The target is coiled-coil-helix-coiled-coil-helix domain-containing protein 7 from Nothobranchiidae.

Target sequence, possibly a single domain: MDKNSMKARNQDINPCLEEGDASQKCLDSYNYDKSLCSAYFQRYKDCRKYWHNVMVQRRRDGVRPNMPSAAERLEMLEAIGGKPY

Starting nanobody (VHH) binder, numbered sequentially along the chain: EVQLVESGGGVVQPGGSLRLSCAASGSISNILFMYWYRQAAGIERELIAWITDFENNYYVDSVKGRFTISRDNSENTMYLQMNSLRAEDTGLYYCAAELLRNYRFINYWGQGTLVTVSS

The predicted pose of the binder on its target:
Amino acid sequence: MDKNSMKARNQDINPCLEEGDASQKCLDSYNYDKSLCSAYFQRYKDCRKYWHNVMVQRRRDGVRPNMPSAAERLEMLEAIGGKPY
Amino acid sequence: EVQLVESGGGVVQPGGSLRLSCAASGSISNILFMYWYRQAAGIERELIAWITDFENNYYVDSVKGRFTISRDNSENTMYLQMNSLRAEDTGLYYCAAELLRNYRFINYWGQGTLVTVSS
Repeated sequence: MDKNSMKARNQDINPCLEEGDASQKCLDSYNYDKSLCSAYFQRYKDCRKYWHNVMVQRRRDGVRPNMPSAAERLEMLEAIGGKPY
Repeated sequence: EVQLVESGGGVVQPGGSLRLSCAASGSISNILFMYWYRQAAGIERELIAWITDFENNYYVDSVKGRFTISRDNSENTMYLQMNSLRAEDTGLYYCAAELLRNYRFINYWGQGTLVTVSS
């Protein structure tokens, strides 16, 4: 696995790895029919939107790292009652 | 604003290869998704592949194994390597980008580049 592939699978960098994998699993299961998998795509997009907005706000507030780590994101999701996506 | 410019289209024989490019310029930070679509004459534009800013990539079945999408973040350019081309791959190929701005997804489209597969 090269360096670029390692970045794609790093949960501290990629906040929506599970949701992306679920989208791919759906495509593999339904003969690559995107229309049958639209809910999975929407969930992945919503995940990306959520954490992007968190990152932007942290940047404005001077909080580093701007993207929360996997452990921090878990704590944040627990505090709001689960995934909002 | 983001501008997308496709290049690399042309005429090729069945079984041949082409490499399409989509260069992004302008306010290109926060491009989360980039896409390739194609449109054959008389048919609706269809999504064929997409790639994220984490370089996860996805393909429809009709191109899987023959086409490879990639992204060069240092040049803000996406590529589509098309191998084993068939006549049914003929069409106008568009790139698209999707980004967040003001808490909304915004889409940008290129003008298209023509691919003709004929003997």

All structures and binding effects here are computed estimates that only experiments could confirm.

## Round 1: T52V

With the starting nanobody as the template, what does the CDR2 swap T52V do?

Prediction: The modelled interface deteriorates. Binder T52 rests against target Y44, and with valine the nanobody has no reliable placement. The two side chains are similar in size, so the loss of the hydroxyl may be responsible, although the contacts do not show why. The template keeps T52.

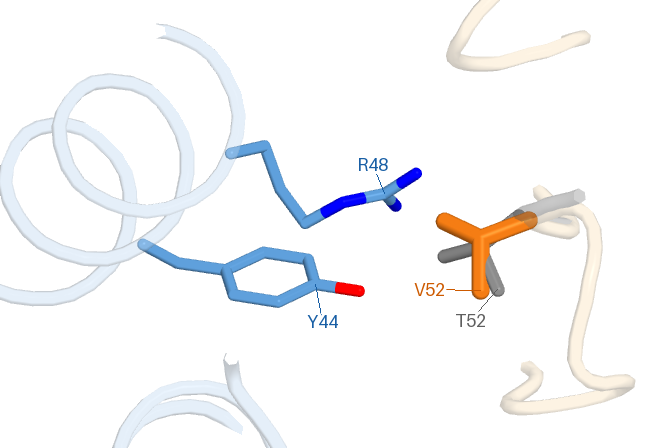
T52V is overlaid on the template's pose near target Y44 and R48, with the old side chain gray, the new one orange and target residues blue. The close-ups each come from a single predicted structure, whose polar contacts are dashed; the description keeps to bonds found in a majority of the models.

## Round 2: F54S

How does the template respond to F54S, also in CDR2?

Prediction: Predicted affinity falls. Binder F54 lies against target I13, N14, P15 and R48, whereas the serine variant cannot be placed with confidence. Serine probably gives up the ring's broad contact and offers nothing in return. The swap is dropped.

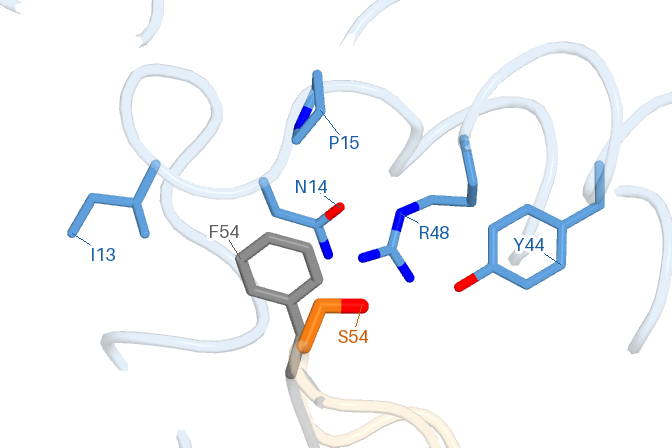
F54S is overlaid on the template's pose beside target I13, N14, P15, Y44 and R48.

## Round 3: F54S+L100Y

What happens when the same serine comes with a CDR3 swap, as F54S+L100Y?

Prediction: The pair is disfavored by the calculation. In the template, binder L100 touches target K49 and H52, while F54 covers the patch around target N14. The variant finds no dependable binding position. Since F54S is unfavorable alone, the tyrosine's own effect remains unclear. Neither swap is kept.

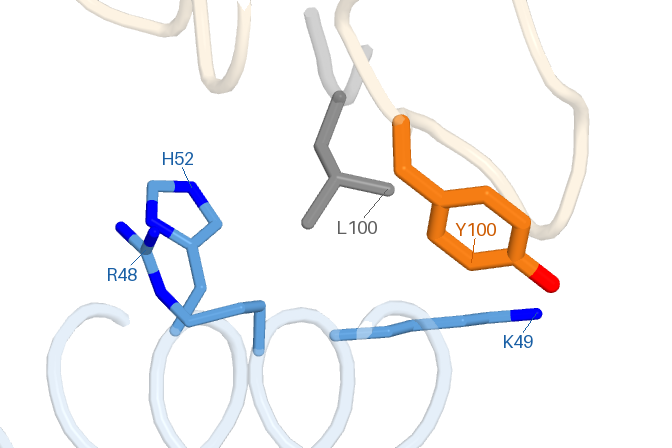
L100Y is overlaid on the template's pose near target R48, K49 and H52.

## Round 4: N56Y+L100F

How does N56Y+L100F, which adds an aromatic ring to both CDR2 and CDR3, compare with the template?

Prediction: The modelled interface improves. Binder N56 only grazes target A8, N14 and Y44, but Y56 lies against target G20 and Y44 and hydrogen-bonds to D21. Glycine leaves room on a helix surface, which plausibly suits a flat ring. Binder F100 keeps leucine's contact with target H52 and trades K49 for V56.

The nanobody also shifts. Binder Y35 and T52 gain hydrogen bonds to target K45 and Y44, respectively, while binder K64 loses its salt bridge to target D28. Neither swap can be credited alone, and both enter the template.

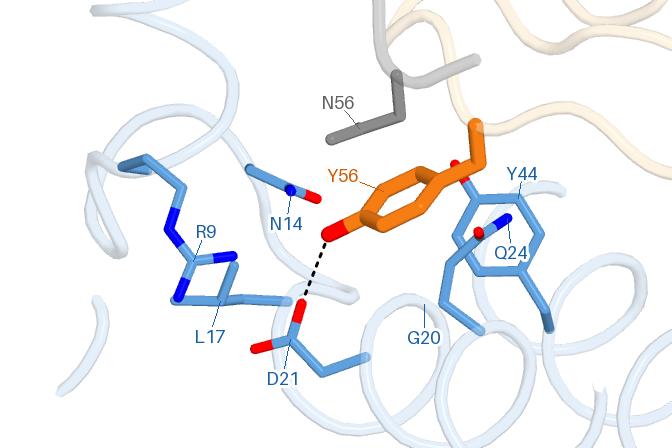
N56Y is shown with target R9, N14, L17, G20, D21, Q24 and Y44.

## Round 5: L32Q

What follows from making a CDR1 side chain polar with L32Q?

Prediction: Predicted affinity rises. Binder L32 contacts target H52, whereas Q32 merely brushes target R48. Elsewhere, binder F33 exchanges target R48 for F41, binder W50 reaches target L27, and binder Y56 hydrogen-bonds to the backbone of target L17. The hydrogen bonds just gained by binder Y35 and T52 disappear.

Glutamine's own contact does not explain the gain, which may come from its neighbors settling differently. L32Q joins the template.

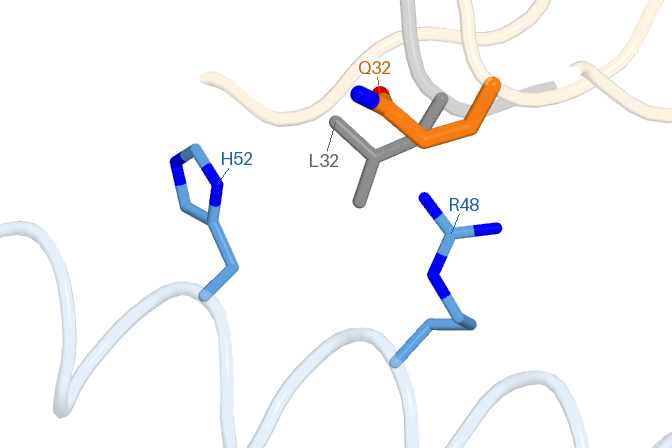
L32Q is shown with target R48 and H52.

## Round 6: D53T+Y56S

What is the effect of placing two small hydroxyl side chains in CDR2 with D53T+Y56S?

Prediction: Predicted binding is sharply reduced. Binder D53 forms a salt bridge with target R48. Binder Y56 sits against target G20, Q24 and Y44 and hydrogen-bonds to D21 and the L17 backbone. The variant has no trustworthy placement. Threonine lacks the charge and serine lacks the reach, so either loss could contribute. The template stands.

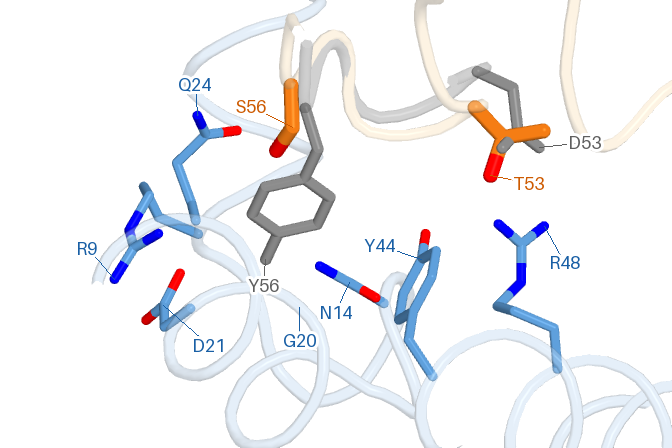
D53T+Y56S is overlaid on the template's pose near target residues including G20, D21, Q24, Y44 and R48.

## Round 7: F33S+Y58F

How does the nanobody fare with F33S+Y58F, which removes a ring from CDR1 and a hydroxyl from CDR2?

Prediction: The modelled interface deteriorates greatly, and the nanobody sits differently. Binder F33 nestles against target F41, Y44 and K45, but S33 makes no lasting contact. Binder Y58 touches target L27 and hydrogen-bonds to target Y32, while F58 ends up at target I13. Losing the ring that meets the target's aromatic patch is a plausible cause, though the swaps are not separated. Both are discarded.

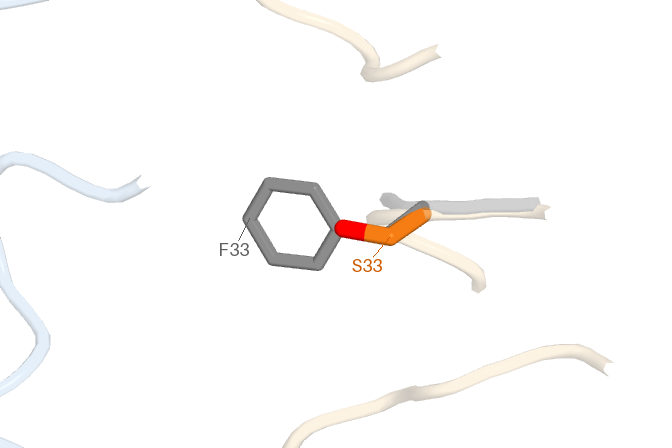
F33S is shown with the old binder overlaid on the new pose and no target residue close enough to draw.

## Round 8: F54E+F100L

What does F54E+F100L do, adding an acid to CDR2 and returning leucine to CDR3?

Prediction: Predicted binding is improved. Binder F54 contacts target A8, I13, N14 and R48. E54 gives up most of that surface but stays against target R48, forms a salt bridge with it and hydrogen-bonds to target Y44. These polar interactions may supply the compensation that serine lacks in round 2.

Binder L100 retains target K49 and H52 and lets go of N53, which now hydrogen-bonds to the backbone of binder Y103. Binder Y56 and Y58 lose their hydrogen bonds to target L17 and Y32, respectively. The gain belongs to the pair, and both swaps are carried forward.

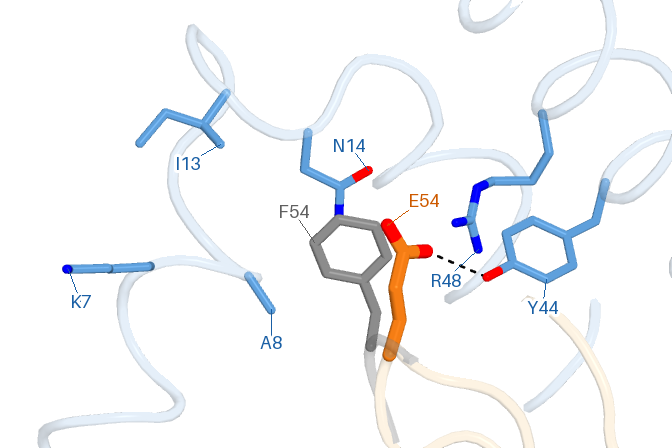
F54E is shown with target K7, A8, I13, N14, Y44 and R48.

## Round 9: W50K

What comes of exchanging an aromatic side chain for a charged one in CDR2 with W50K?

Prediction: The swap is strongly disfavored by the calculation. Binder W50 presses against target L27 and F41, and the lysine variant yields no convincing complex. A broad indole ring suits these nonpolar partners, whereas a slender, charged lysine probably covers them poorly. W50 stays.

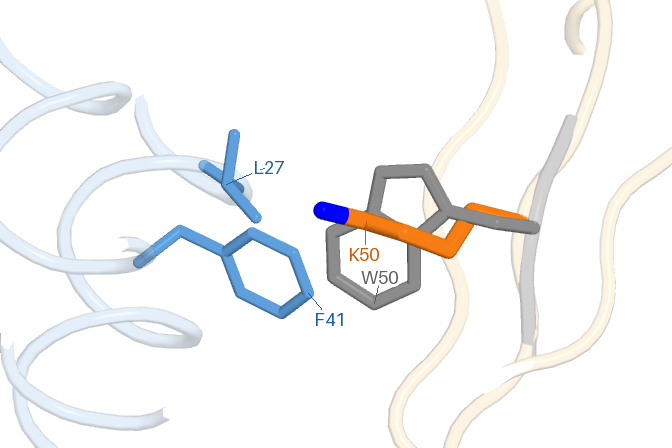
W50K is overlaid on the template's pose beside target L27 and F41.

## Round 10: E98Y+L100T

How do the CDR3 swaps E98Y+L100T affect the complex?

Prediction: Predicted affinity falls steeply. In the template, binder E98 forms a salt bridge with target K45, and binder L100 meets target K49 and H52. The variant adopts another orientation, with Y98 against target M76 and T100 making no consistent contact. Lost charge pairing, reduced nonpolar contact or both could be responsible. The template is retained.

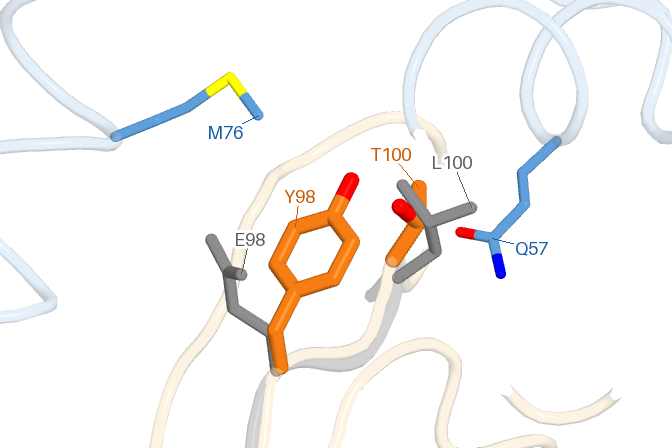
E98Y+L100T is shown near target Q57 and M76, with the old binder overlaid on the new pose.

## Round 11: Q32W+D53E

What happens when Q32W+D53E enlarges side chains in CDR1 and CDR2?

Prediction: The modelled interface deteriorates severely. Binder Q32 lightly touches target R48, the same arginine that pairs with binder D53. With both swaps, the nanobody's position becomes uncertain. A bulky tryptophan and a longer acid might crowd this site, but the pair alone cannot apportion the effect. Neither is adopted.

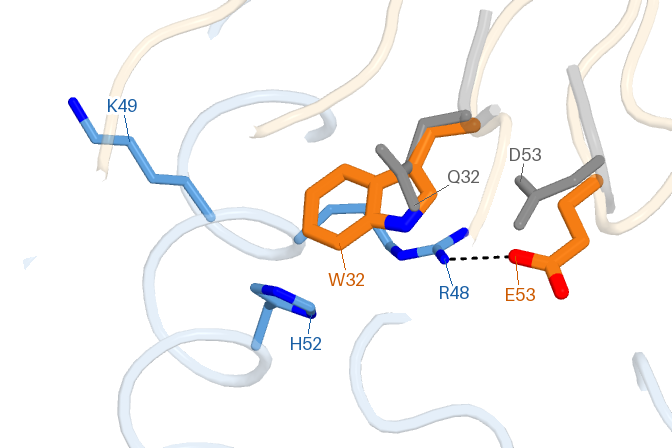
Q32W+D53E is shown with target R48, K49 and H52.

## Round 12: D53E

What does D53E do on its own?

Prediction: Predicted binding is reduced. Binder E53 still forms the salt bridge with target R48. Elsewhere, binder Y56 regains its hydrogen bond to the target L17 backbone, and the backbone of binder Y103 loses its bond to target N53.

With the charge conserved, the extra methylene may subtly alter how the nanobody sits. The loss is smaller than in round 11, suggesting that Q32W adds a penalty there. The template keeps D53.

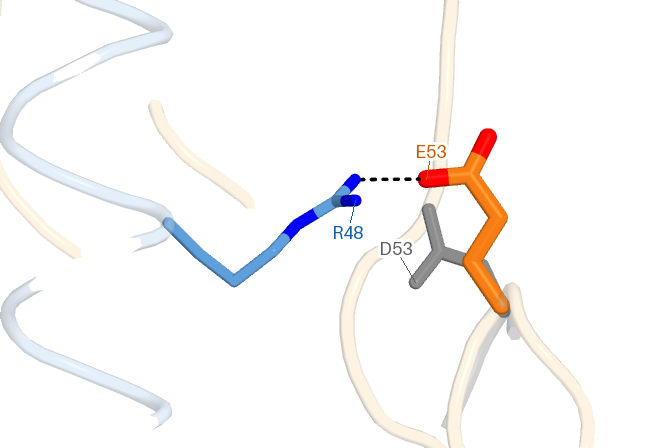
D53E is shown with target R48.

## Round 13: T52M+E54D

How does T52M+E54D, lengthening one CDR2 side chain and shortening another, compare with the template?

Prediction: The calculation heavily disfavors the pair. Binder T52 only skims target F41 and Y44, while binder E54 bonds to both target Y44 and R48. No reliable arrangement emerges for the variant. Methionine may be too large for the space, or aspartate too short to reach both partners. Both swaps are set aside.

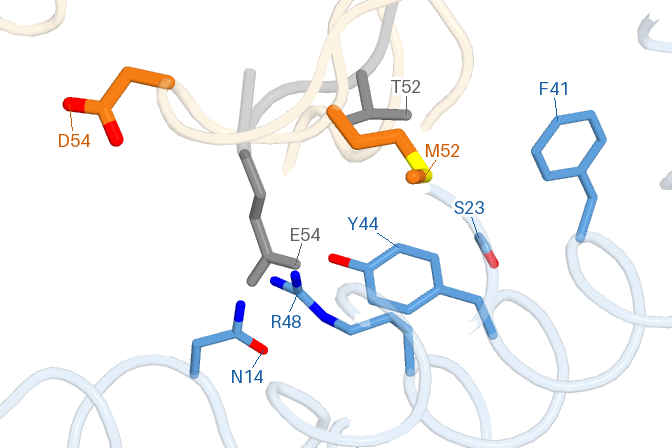
T52M+E54D is shown with target N14, S23, F41, Y44 and R48.

## Round 14: Y56L

What changes when Y56L replaces a CDR2 ring with a branched aliphatic side chain?

Prediction: Predicted affinity falls. Binder L56 preserves the contacts with target G20, Q24 and Y44 but loses those with D21, including hydrogen bonds to its side chain and backbone. Tyrosine's advantage therefore seems to lie in combining a broad surface with a hydroxyl that reaches the acid. Y56 remains in the template.

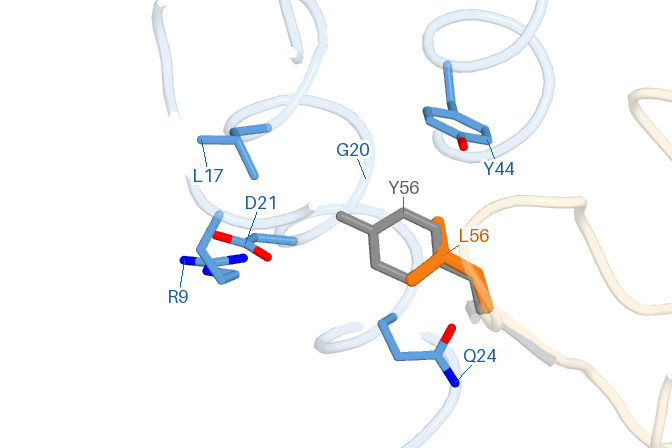
Y56L is shown with target R9, L17, G20, D21, Q24 and Y44.

## Round 15: Y35V+Y103A

What results from trimming tyrosines in CDR1 and CDR3 with Y35V+Y103A?

Prediction: Predicted binding is greatly reduced. Binder Y35 has only marginal contact with target F41 and K45, and V35 has none that persists. Binder Y103 lies along target N53, V56 and R60, hydrogen-bonding to N53 and R60, whereas A103 just grazes target K49 and N53. The contacts suggest that Y103A is the costlier swap, but it is not tested alone. Both tyrosines stay.

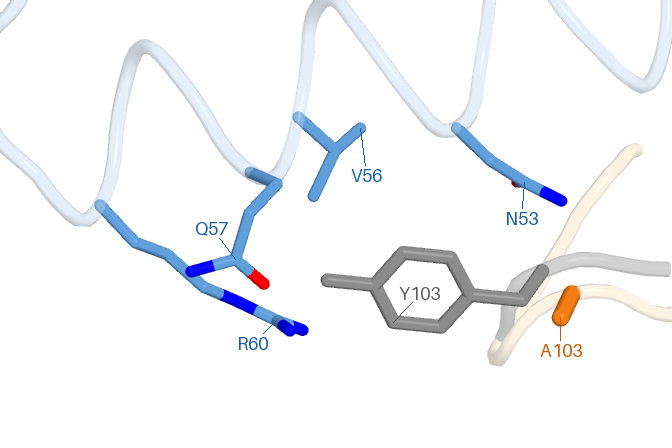
Y103A is shown with target N53, V56, Q57 and R60.

## Round 16: L100N

How does L100N, a polar CDR3 swap of similar size, affect the interface?

Prediction: The modelled interface deteriorates markedly. Binder L100 leans on target K49 and H52. N100 keeps touching H52 and gains hydrogen bonds to target H52 and N53, but loses K49. The new bonds probably fail to repay the lost nonpolar contact and the cost of taking an amide out of water. The swap is not kept.

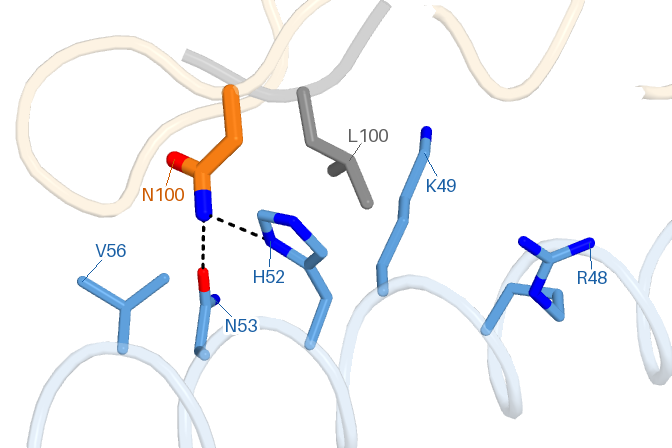
L100N is shown with target R48, K49, H52, N53 and V56.

## What this target wants from a binder

The best design is the template from round 8. It differs from the start by L32Q+F54E+N56Y, has much better predicted binding, and is modelled with confidence.

Final sequence: EVQLVESGGGVVQPGGSLRLSCAASGSISNIQFMYWYRQAAGIERELIAWITDEEYNYYVDSVKGRFTISRDNSENTMYLQMNSLRAEDTGLYYCAAELLRNYRFINYWGQGTLVTVSS

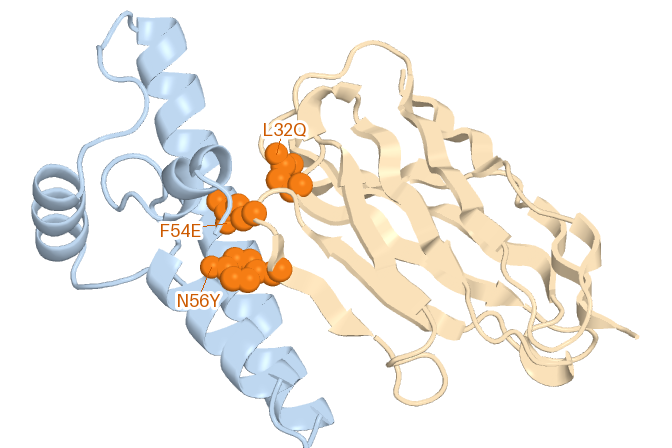
The whole final complex is shown with the target pale blue, the binder pale orange and side chains that differ from the start as orange spheres.

The predictions favor aromatic side chains against the target's helices: binder W50 on target L27 and F41, binder F33 on target F41, Y44 and K45, and binder Y103 along target N53, V56 and R60. At binder position 56, they favor a tyrosine that covers target G20 and hydrogen-bonds to D21.

They also favor acids facing the target's basic residues, with binder D53 and E54 at target R48 and binder E98 at target K45. Binder position 100 is suited by leucine against target K49 and H52, while glutamine is preferred to leucine at the lightly engaged binder position 32. Support for F33, E54, E98 and Y103 rests on contacts and paired swaps, so their individual roles are less certain.

The calculation argues against lysine at binder position 50, valine at 52, a longer acid at 53, serine at 54, leucine at 56 and asparagine at 100. Side-chain length and nonpolar fit appear to matter even when a swap preserves a salt bridge or adds hydrogen bonds.